Interface mutations in a nanobody designed against a Halomonas AbiEi domain protein

The target is a Halomonas transcriptional regulator containing an AbiEi antitoxin N-terminal domain, and its sequence here may cover just one domain: MQVSIPERAVLEWIAVTPNKLLFSSELVDAFGGLNTLRPRRLQVLLEGCRSVRTKRAFLVLARHAGHAWYGRLEPRRLDLGKGKRQLCQGGKLDREYHVTVPEEFLHAD

The starting binder is a nanobody (VHH) of 123 residues: QVQLQESGGGLVQAGSSLRLACAATGSSFSIIVFGWYRQAPGKQRGMVAIITASYRTDYADSVKGRFTISRDNAKNTVYLQMNSLKPEDTATYYCHAVLLLSGAKSAQPGFYWGQGTQVTVSS

Predicted starting complex, target first:
């Protein structure tokens, strides 16, 4: 059994979680407990991540959780791809990361 | 430390059934999400079925109606009942768990994979 560092493990978790469950209370609550992730490590992993879906989903969840390390990330350095993507049915388009998410996860004004 | 152990794999003929089990062992945890994933040679690992602590489920389209995921929280065990098996179901099946460790500290999640169990379905 391989155990990834927490920063890699959370990205892998998002990568293997279907859209239907991505914003479930269990995932959101678990994500809320990730207050000790290391932003420089996260930044390196995000820069090397090839999945636009994984990166956009992670950033929306991180922004919503409001962890201190989120503010230290540099999303503008990431390849976030082009175009809109849908992460849920019936949601609204997030203007920052261009993904359709449940309304409670939208960027606050 | 938490360990995941899969069991129940094997070689069967098409049309047969198998039941996989994955038990989580260790101290002081609760499991938020269990999942079964599979990987055939030369392919990427893909989701088969997921079940949450509130019993919400999702399945890959290729297994809907044939496979059923369930969990026994008292035993920290997830099951995959696989009916009407087809040769294309042949793969290594991996258990995955997201869990909360230790009740005395912050509820940080842990992420664990099992070592896998082989399922081979002959035509």
């Amino acid at each position: 059994m391989q155990v990834s560092i927490p920063e890699r493990a959370v990205l892998e978790w998002i990568a293997v979680t279907p859209n239907k469950l991505l914003f479930s209370s269990e995932l959101v609550d678990a994500f809320g407990g990730l207050n000790t992730l290391r932003p420089r490590r996260l930044q390196v992993l995000l820069e090397g991540c090839r999945s636009v879906r994984t990166k956009r989903a992670f950033l929306v969840l991180a922004r919503h959780a409001g962890h201190a390390w989120y503010g230290r990330l540099e999303p503008r350095r990431l390849d976030l791809g082009k175009g809109k993507r849908q992460l849920c049915q019936g949601g609204k388009l997030d203007r920052e990361y261009h993904v359709t998410v449940p309304e409670e996860f939208l960027h606050a004004d | 430390q938490v360990q995941l152990q899969e069991s129940g794999g094997g070689l069967v003929q098409a049309g047969s059934s198998l039941r996989l089990a994955c038990a989580a062992t260790g101290s002081s945890f609760s499991i938020i999400v269990f999942g079964w994933y599979r990987q055939a040679p030369g392919k990427q690992r893909g989701m088969v079925a997921i079940i949450t602590a509130s019993y919400r489920t999702d399945y890959a389209d290729s297994v809907k109606g044939r496979f059923t995921i369930s969990r026994d929280n008292a035993k920290n065990t997830v099951y995959l009942q696989m009916n009407s098996l087809k040769p294309e179901d042949t793969a290594t099946y991996y258990c995955h768990a997201v869990l909360l460790l230790s009740g005395a500290k912050s509820a940080q999640p842990g992420f664990y994979w099992g070592q896998g169990t082989q399922v081979t379905v002959s035509s």

Residues are numbered sequentially along each chain, not by an antibody scheme. The site on the target is largely helical. The binder's CDR2 lies against target P18, K20, L21 and E26, with CDR1 alongside. CDR3 covers a mostly nonpolar surface that includes target A9, W13 and L34, while framework residues Y37 and W113 hydrogen bond to the target's V16 backbone and E12, respectively. All structures and effects on binding are computed from a prediction model's assessment of the interface, not measured. Each variant is compared with the template, the best design up to that point.

F111S, in CDR3, is expected to enhance affinity. The phenylalanine rests against target A9, V10 and W13. Serine keeps the A9 contact, gives up the other two and forms a hydrogen bond with target E12. Elsewhere, binder D58 gains a salt bridge to target K20. A small hydroxyl beside the glutamate appears to suit this position better than an aromatic ring, and F111S enters the template.

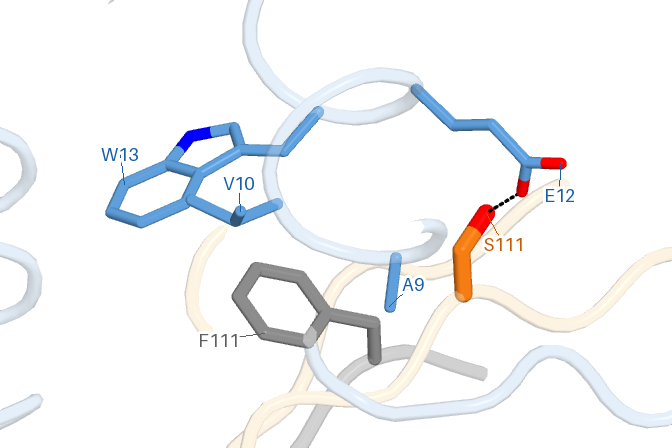
F111S is shown with target A9, V10, E12 and W13, with the old side chain gray, the new one orange and target residues blue. The close-ups each come from a single predicted structure, whose polar contacts are dashed; only those that persist from model to model count as bonds in the text.

T52L, in CDR2, brings a large predicted gain. In the template, threonine touches target E26 and hydrogen bonds to it. Leucine loses that bond but stays against E26 and also reaches target L21 and L27. Burying a longer nonpolar side chain against these two leucines probably outweighs the lost polar interaction. The template now carries F111S+T52L.

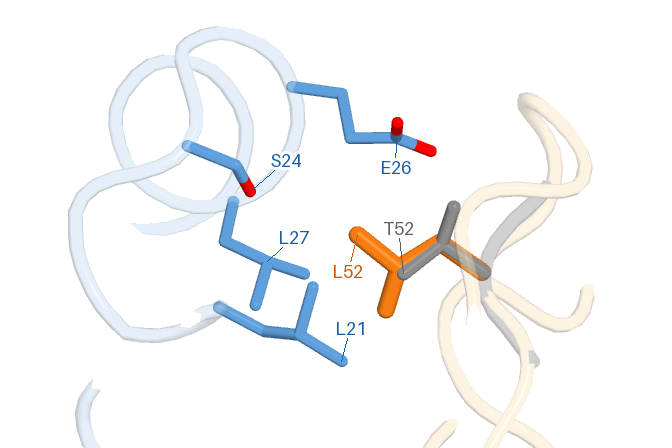
T52L is shown with target L21, S24, E26 and L27.

With A107H, in CDR3, computed binding stays about the same. Alanine only grazes target G33 and L34, and histidine does no more, although neighboring binder Q108 picks up a contact with target P6. The position seems too peripheral for the larger side chain to matter, and the mutation is not carried forward.

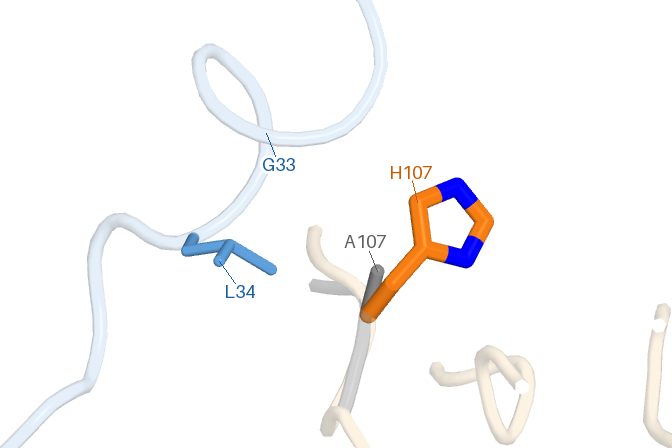
A107H appears beside target G33 and L34.

S54R, in CDR2, is expected to reduce affinity. Serine hydrogen bonds to target E26 through both its backbone and its hydroxyl. Arginine keeps the backbone bond and lies against E26, but its side chain bonds to target S25 and forms no salt bridge with the glutamate. An opposite charge nearby is apparently no substitute for a well-placed hydroxyl, so the template keeps S54.

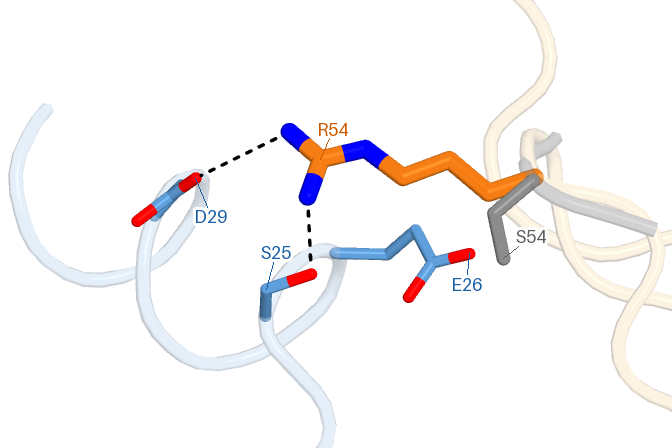
S54R is drawn with target S25, E26 and D29.

S111G makes the modelled interaction much weaker. Serine sits against target A9 and E12 and hydrogen bonds to the latter, whereas glycine makes only glancing contact with the area. This suggests that the earlier gain at this position involves more than removing a bulky ring. The hydroxyl probably contributes in its own right, and glycine may also loosen the loop.

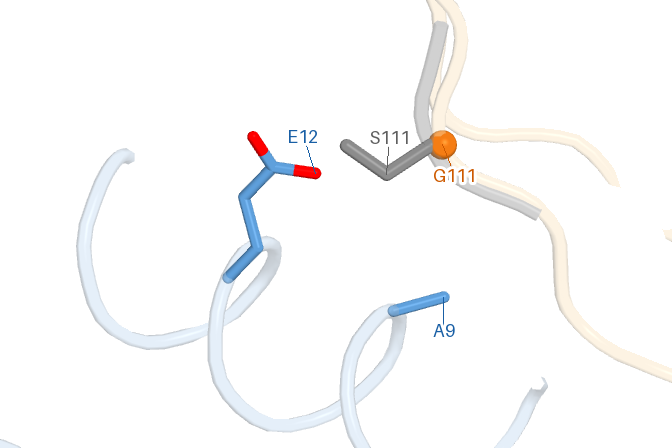
S111G is shown with target A9 and E12.

For P109G, in CDR3, computed binding goes down sharply. Proline nestles among target P6, L34 and L37, while glycine merely brushes P6. Binder I32 and V33 also lose contact with target L27. The proline ring likely supplies both a nonpolar surface and a constrained backbone, and glycine offers neither.

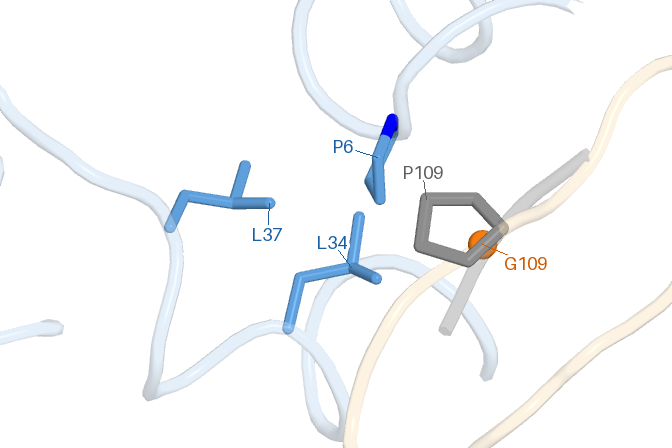
P109G appears with target P6, L34 and L37.

G110V, at the next CDR3 position, gives a predicted loss. Glycine lies at the edge of contact with target A9, and valine only skims target V3, S4 and A9. Meanwhile, binder S111 loses its packing against target E12. A branched side chain may disturb the loop between binder P109 and S111 without finding a pocket of its own.

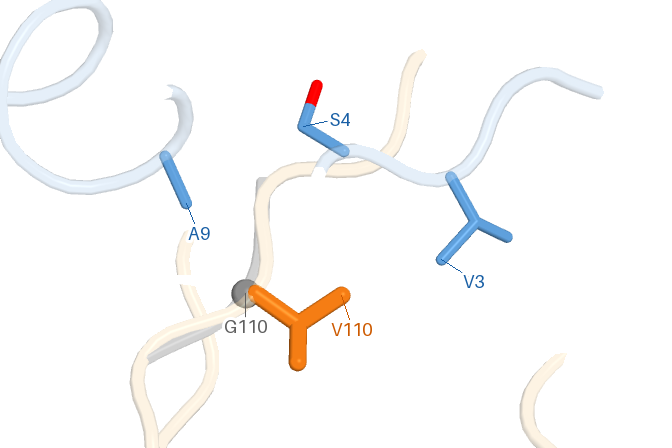
G110V is drawn with target V3, S4 and A9.

S30I, in CDR1, leaves predicted affinity essentially unchanged. Neither serine nor isoleucine makes a persistent contact with the target, and the other contacts stay as they are. The added hydrophobic surface seems to have nothing to lie against, and the template retains serine.

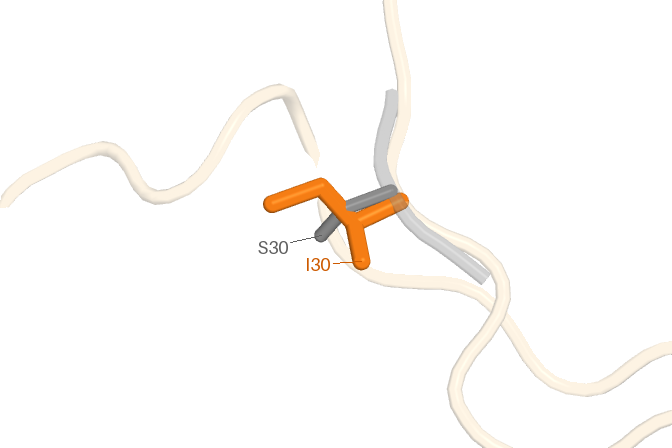
S30I is shown with no target residue near enough to draw.

With S111T, the modelled interaction is about as strong as before. Threonine reproduces serine's contacts with target A9 and E12, including the hydrogen bond, which supports the idea that a small hydroxyl side chain is what counts here. Binder Y37 loses its hold on target V16, and binder V33 its contact with target L27, at no evident net cost. Serine stays in the template.

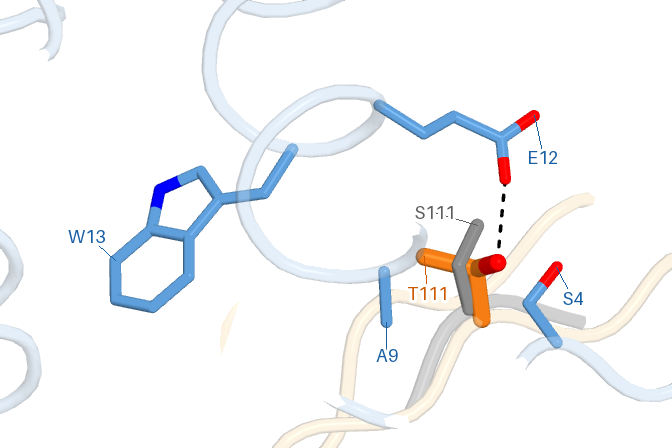
S111T appears with target S4, A9, E12 and W13.

L52R is expected to reduce affinity greatly. Leucine lies against target L21, E26 and L27, but the arginine variant cannot be placed on the target with confidence, so there are no new contacts to interpret. One plausible reason is that a long, charged side chain is hard to accommodate beside two leucines, even with a glutamate close by.

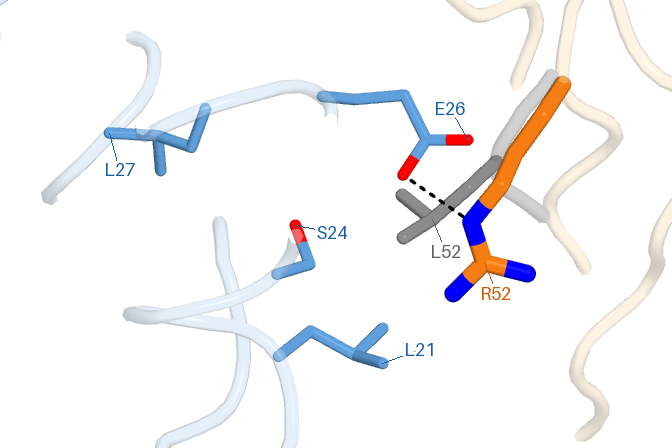
L52R is drawn with target L21, S24, E26 and L27.

S54N produces a large predicted loss. Asparagine preserves the backbone hydrogen bond to target E26 but not the one made by serine's hydroxyl. Binder I32, V33 and L52 all lose contact with target L27 as well. Both replacements tried at position 54 forfeit the side-chain bond to E26, which suggests that serine's size and geometry matter more than polarity alone.

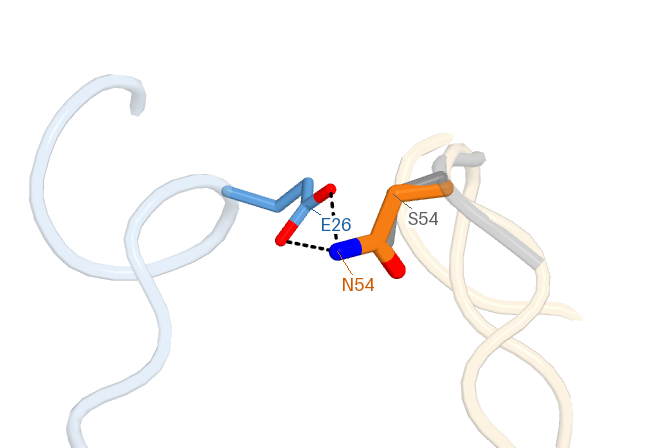
S54N is shown beside target E26.

With D58N, in CDR2, computed binding falls steeply. Aspartate touches target P18, K20 and L21 and forms a salt bridge with K20. Asparagine still meets P18 and K20, but it offers the lysine only a neutral hydrogen bond and no longer touches L21. Binder V33 and L52 also come away from target L27. Since the two side chains are almost the same size, the missing negative charge is the likeliest cause.

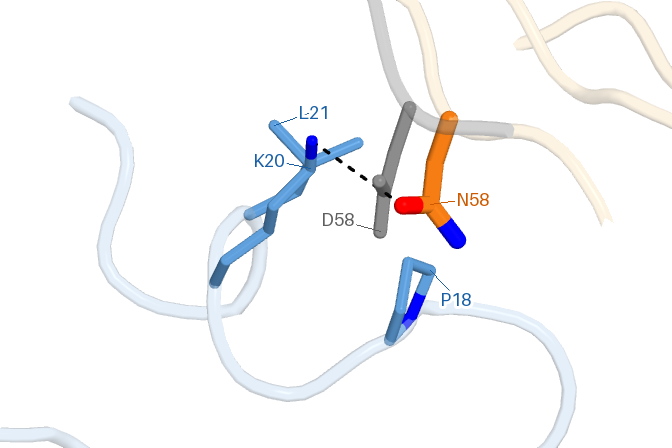
D58N appears with target P18, K20 and L21.

S106A, in CDR3, has no clear effect on predicted affinity. Serine hydrogen bonds to target T36, and alanine simply rests against the same residue. That bond may add little because water can satisfy the same groups, or the new contact may compensate for it. The mutation is not adopted.

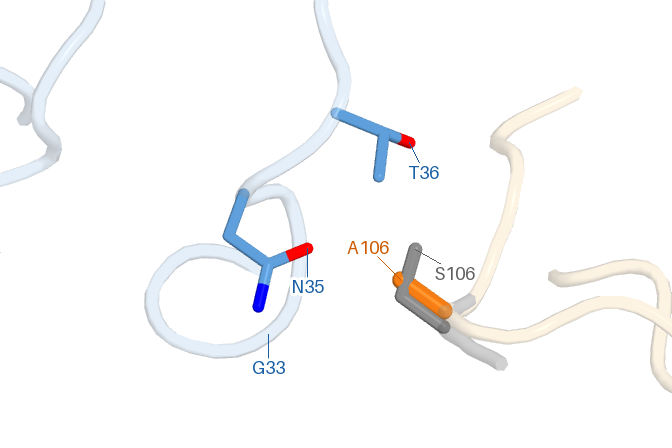
S106A is drawn with target G33, N35 and T36.

Under S111N, the modelled interaction gets weaker. Like serine, asparagine contacts target A9 and E12 and hydrogen bonds to E12, so the local contacts do not explain the result. Farther away, binder L52 loses target L27, binder Y37 stops packing against target V16, and binder A53 loses its backbone bond to target E26, although some other contacts form. Fitting the longer amide may shift how the nanobody sits.

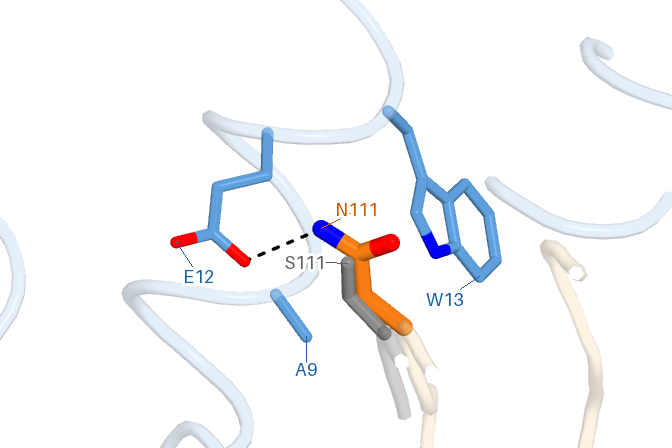
S111N is shown with target A9, E12 and W13.

A53R, in CDR2, is predicted to be roughly neutral. Both residues hydrogen bond to target E26 through the backbone, an interaction that needs no particular side chain. As at position 54, the arginine forms no salt bridge with this glutamate. Alanine remains in the template.

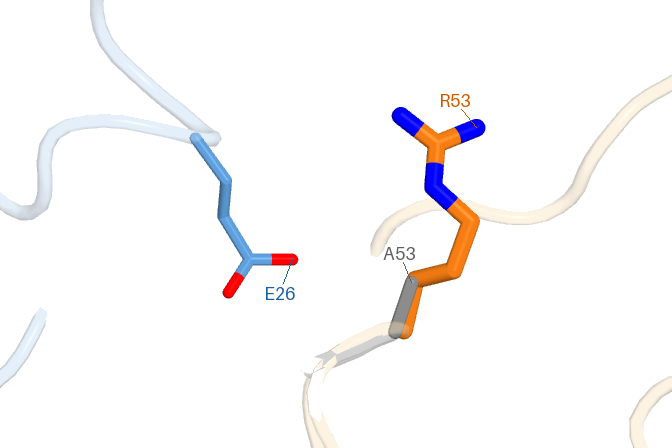
A53R appears beside target E26.

L100P, in CDR3, is expected to lower affinity substantially. Leucine touches target A30 and L34 only lightly, and proline has no lasting contact, so little is lost directly. However, binder I32, V33 and L52 all separate from target L27 while contacts form elsewhere. Proline restricts the backbone and removes an amide hydrogen, so it may reshape CDR3 and unsettle the surrounding interface.

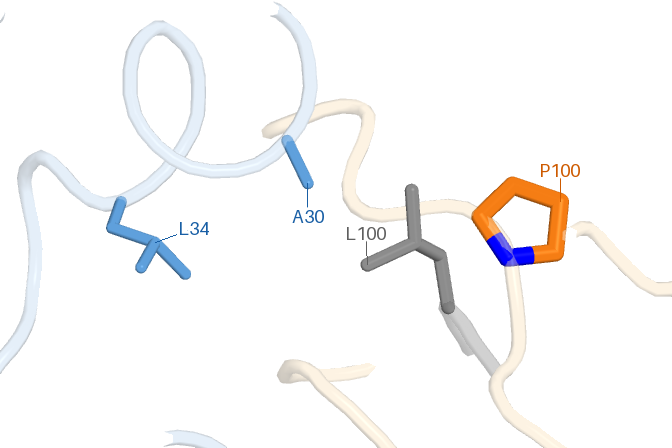
L100P is drawn with target A30 and L34.

P109A sends computed binding down markedly. Of proline's contacts with target P6, L34 and L37, alanine retains only L34, and binder S106 loses its hydrogen bond to target T36. Together with the glycine variant, this suggests that a very small residue can neither fill this nonpolar patch nor hold the loop as the ring does.

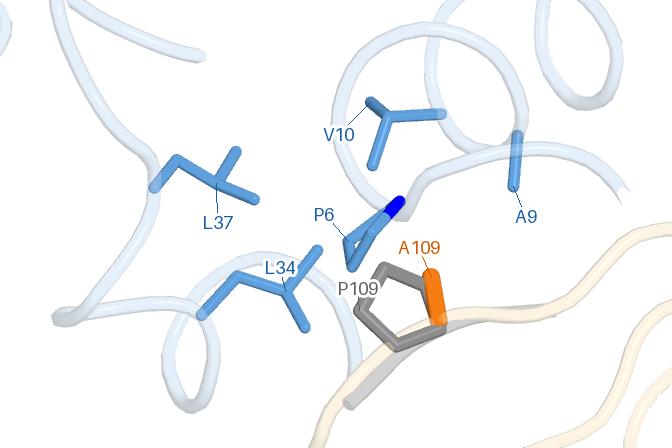
P109A is shown with target P6, A9, V10, L34 and L37.

For L52V, the prediction is a large loss. Leucine spans target L21, E26 and L27, whereas valine scarcely reaches L21. The backbone bond from binder A53 to target E26 also disappears. Valine has much the same shape as the original threonine, so hydrophobicity alone seems insufficient: the position probably needs leucine's extra reach too.

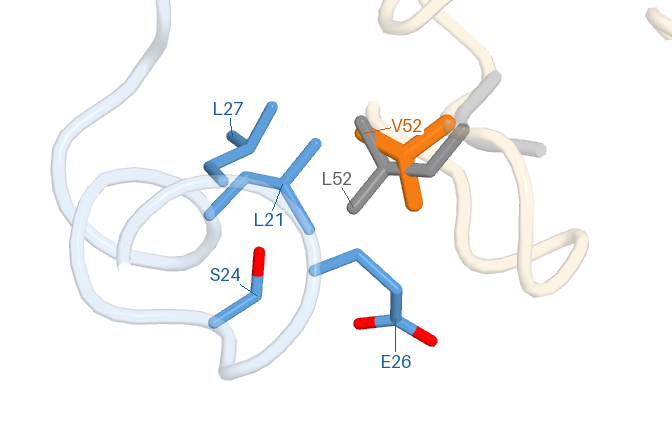
L52V appears with target L21, S24, E26 and L27.

P109I weakens the modelled interaction. Isoleucine keeps proline's contacts with target P6 and L34, loses L37 and adds target V10 and W13. Binder I32, V33 and L52 again lose target L27. The predicted loss is milder than with glycine or alanine, suggesting that nonpolar bulk replaces part of proline's contribution, though not its shape or backbone constraint.

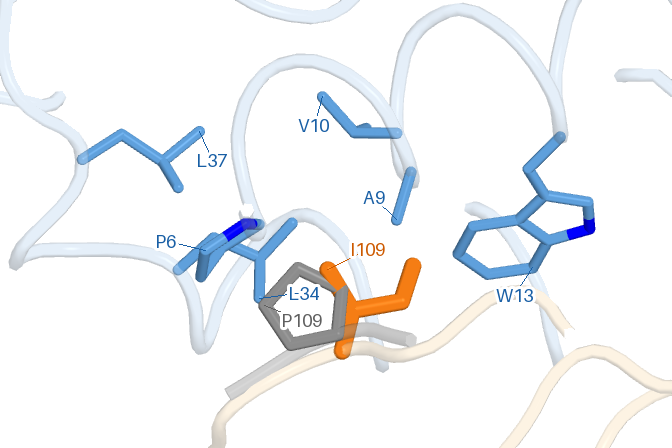
P109I is drawn with target P6, A9, V10, W13, L34 and L37.

The best design overall is F111S+T52L, which has a confidently modelled interface and a large predicted gain over the starting nanobody: QVQLQESGGGLVQAGSSLRLACAATGSSFSIIVFGWYRQAPGKQRGMVAIILASYRTDYADSVKGRFTISRDNAKNTVYLQMNSLKPEDTATYYCHAVLLLSGAKSAQPGSYWGQGTQVTVSS

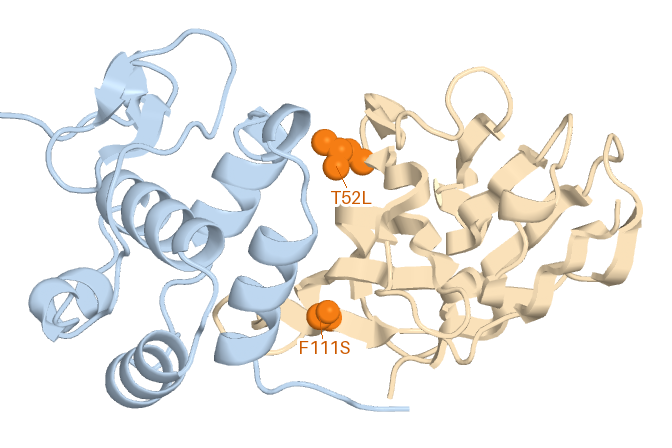
The final complex is shown with the target pale blue, the binder pale orange and the side chains changed by F111S+T52L as orange spheres.

The predictions favor a binder anchored through both CDR2 and CDR3. In CDR2, they call for leucine at position 52 to reach target L21 and L27, serine at 54 to hydrogen bond with target E26, and the negative charge of aspartate at 58 to pair with target K20. In CDR3, they favor proline at 109 against target P6, L34 and L37, glycine at 110, and serine or threonine at 111 to bond with target E12. Contact between binder L52 and target L27 appears worth preserving, since it vanishes in several variants with weaker predicted binding.

The predictions argue against a short branched residue or arginine at binder position 52, longer polar residues at 54, and a neutral amide at 58. They also disfavor proline at 100, replacing the proline at 109, valine at 110, and phenylalanine, glycine or asparagine at 111. Binder positions 30, 53, 106 and 107 each tolerate the one mutation tried, with no predicted benefit. On this target, computed binding seems to depend on side chains having the length and shape to meet their partners, as well as the matching chemistry.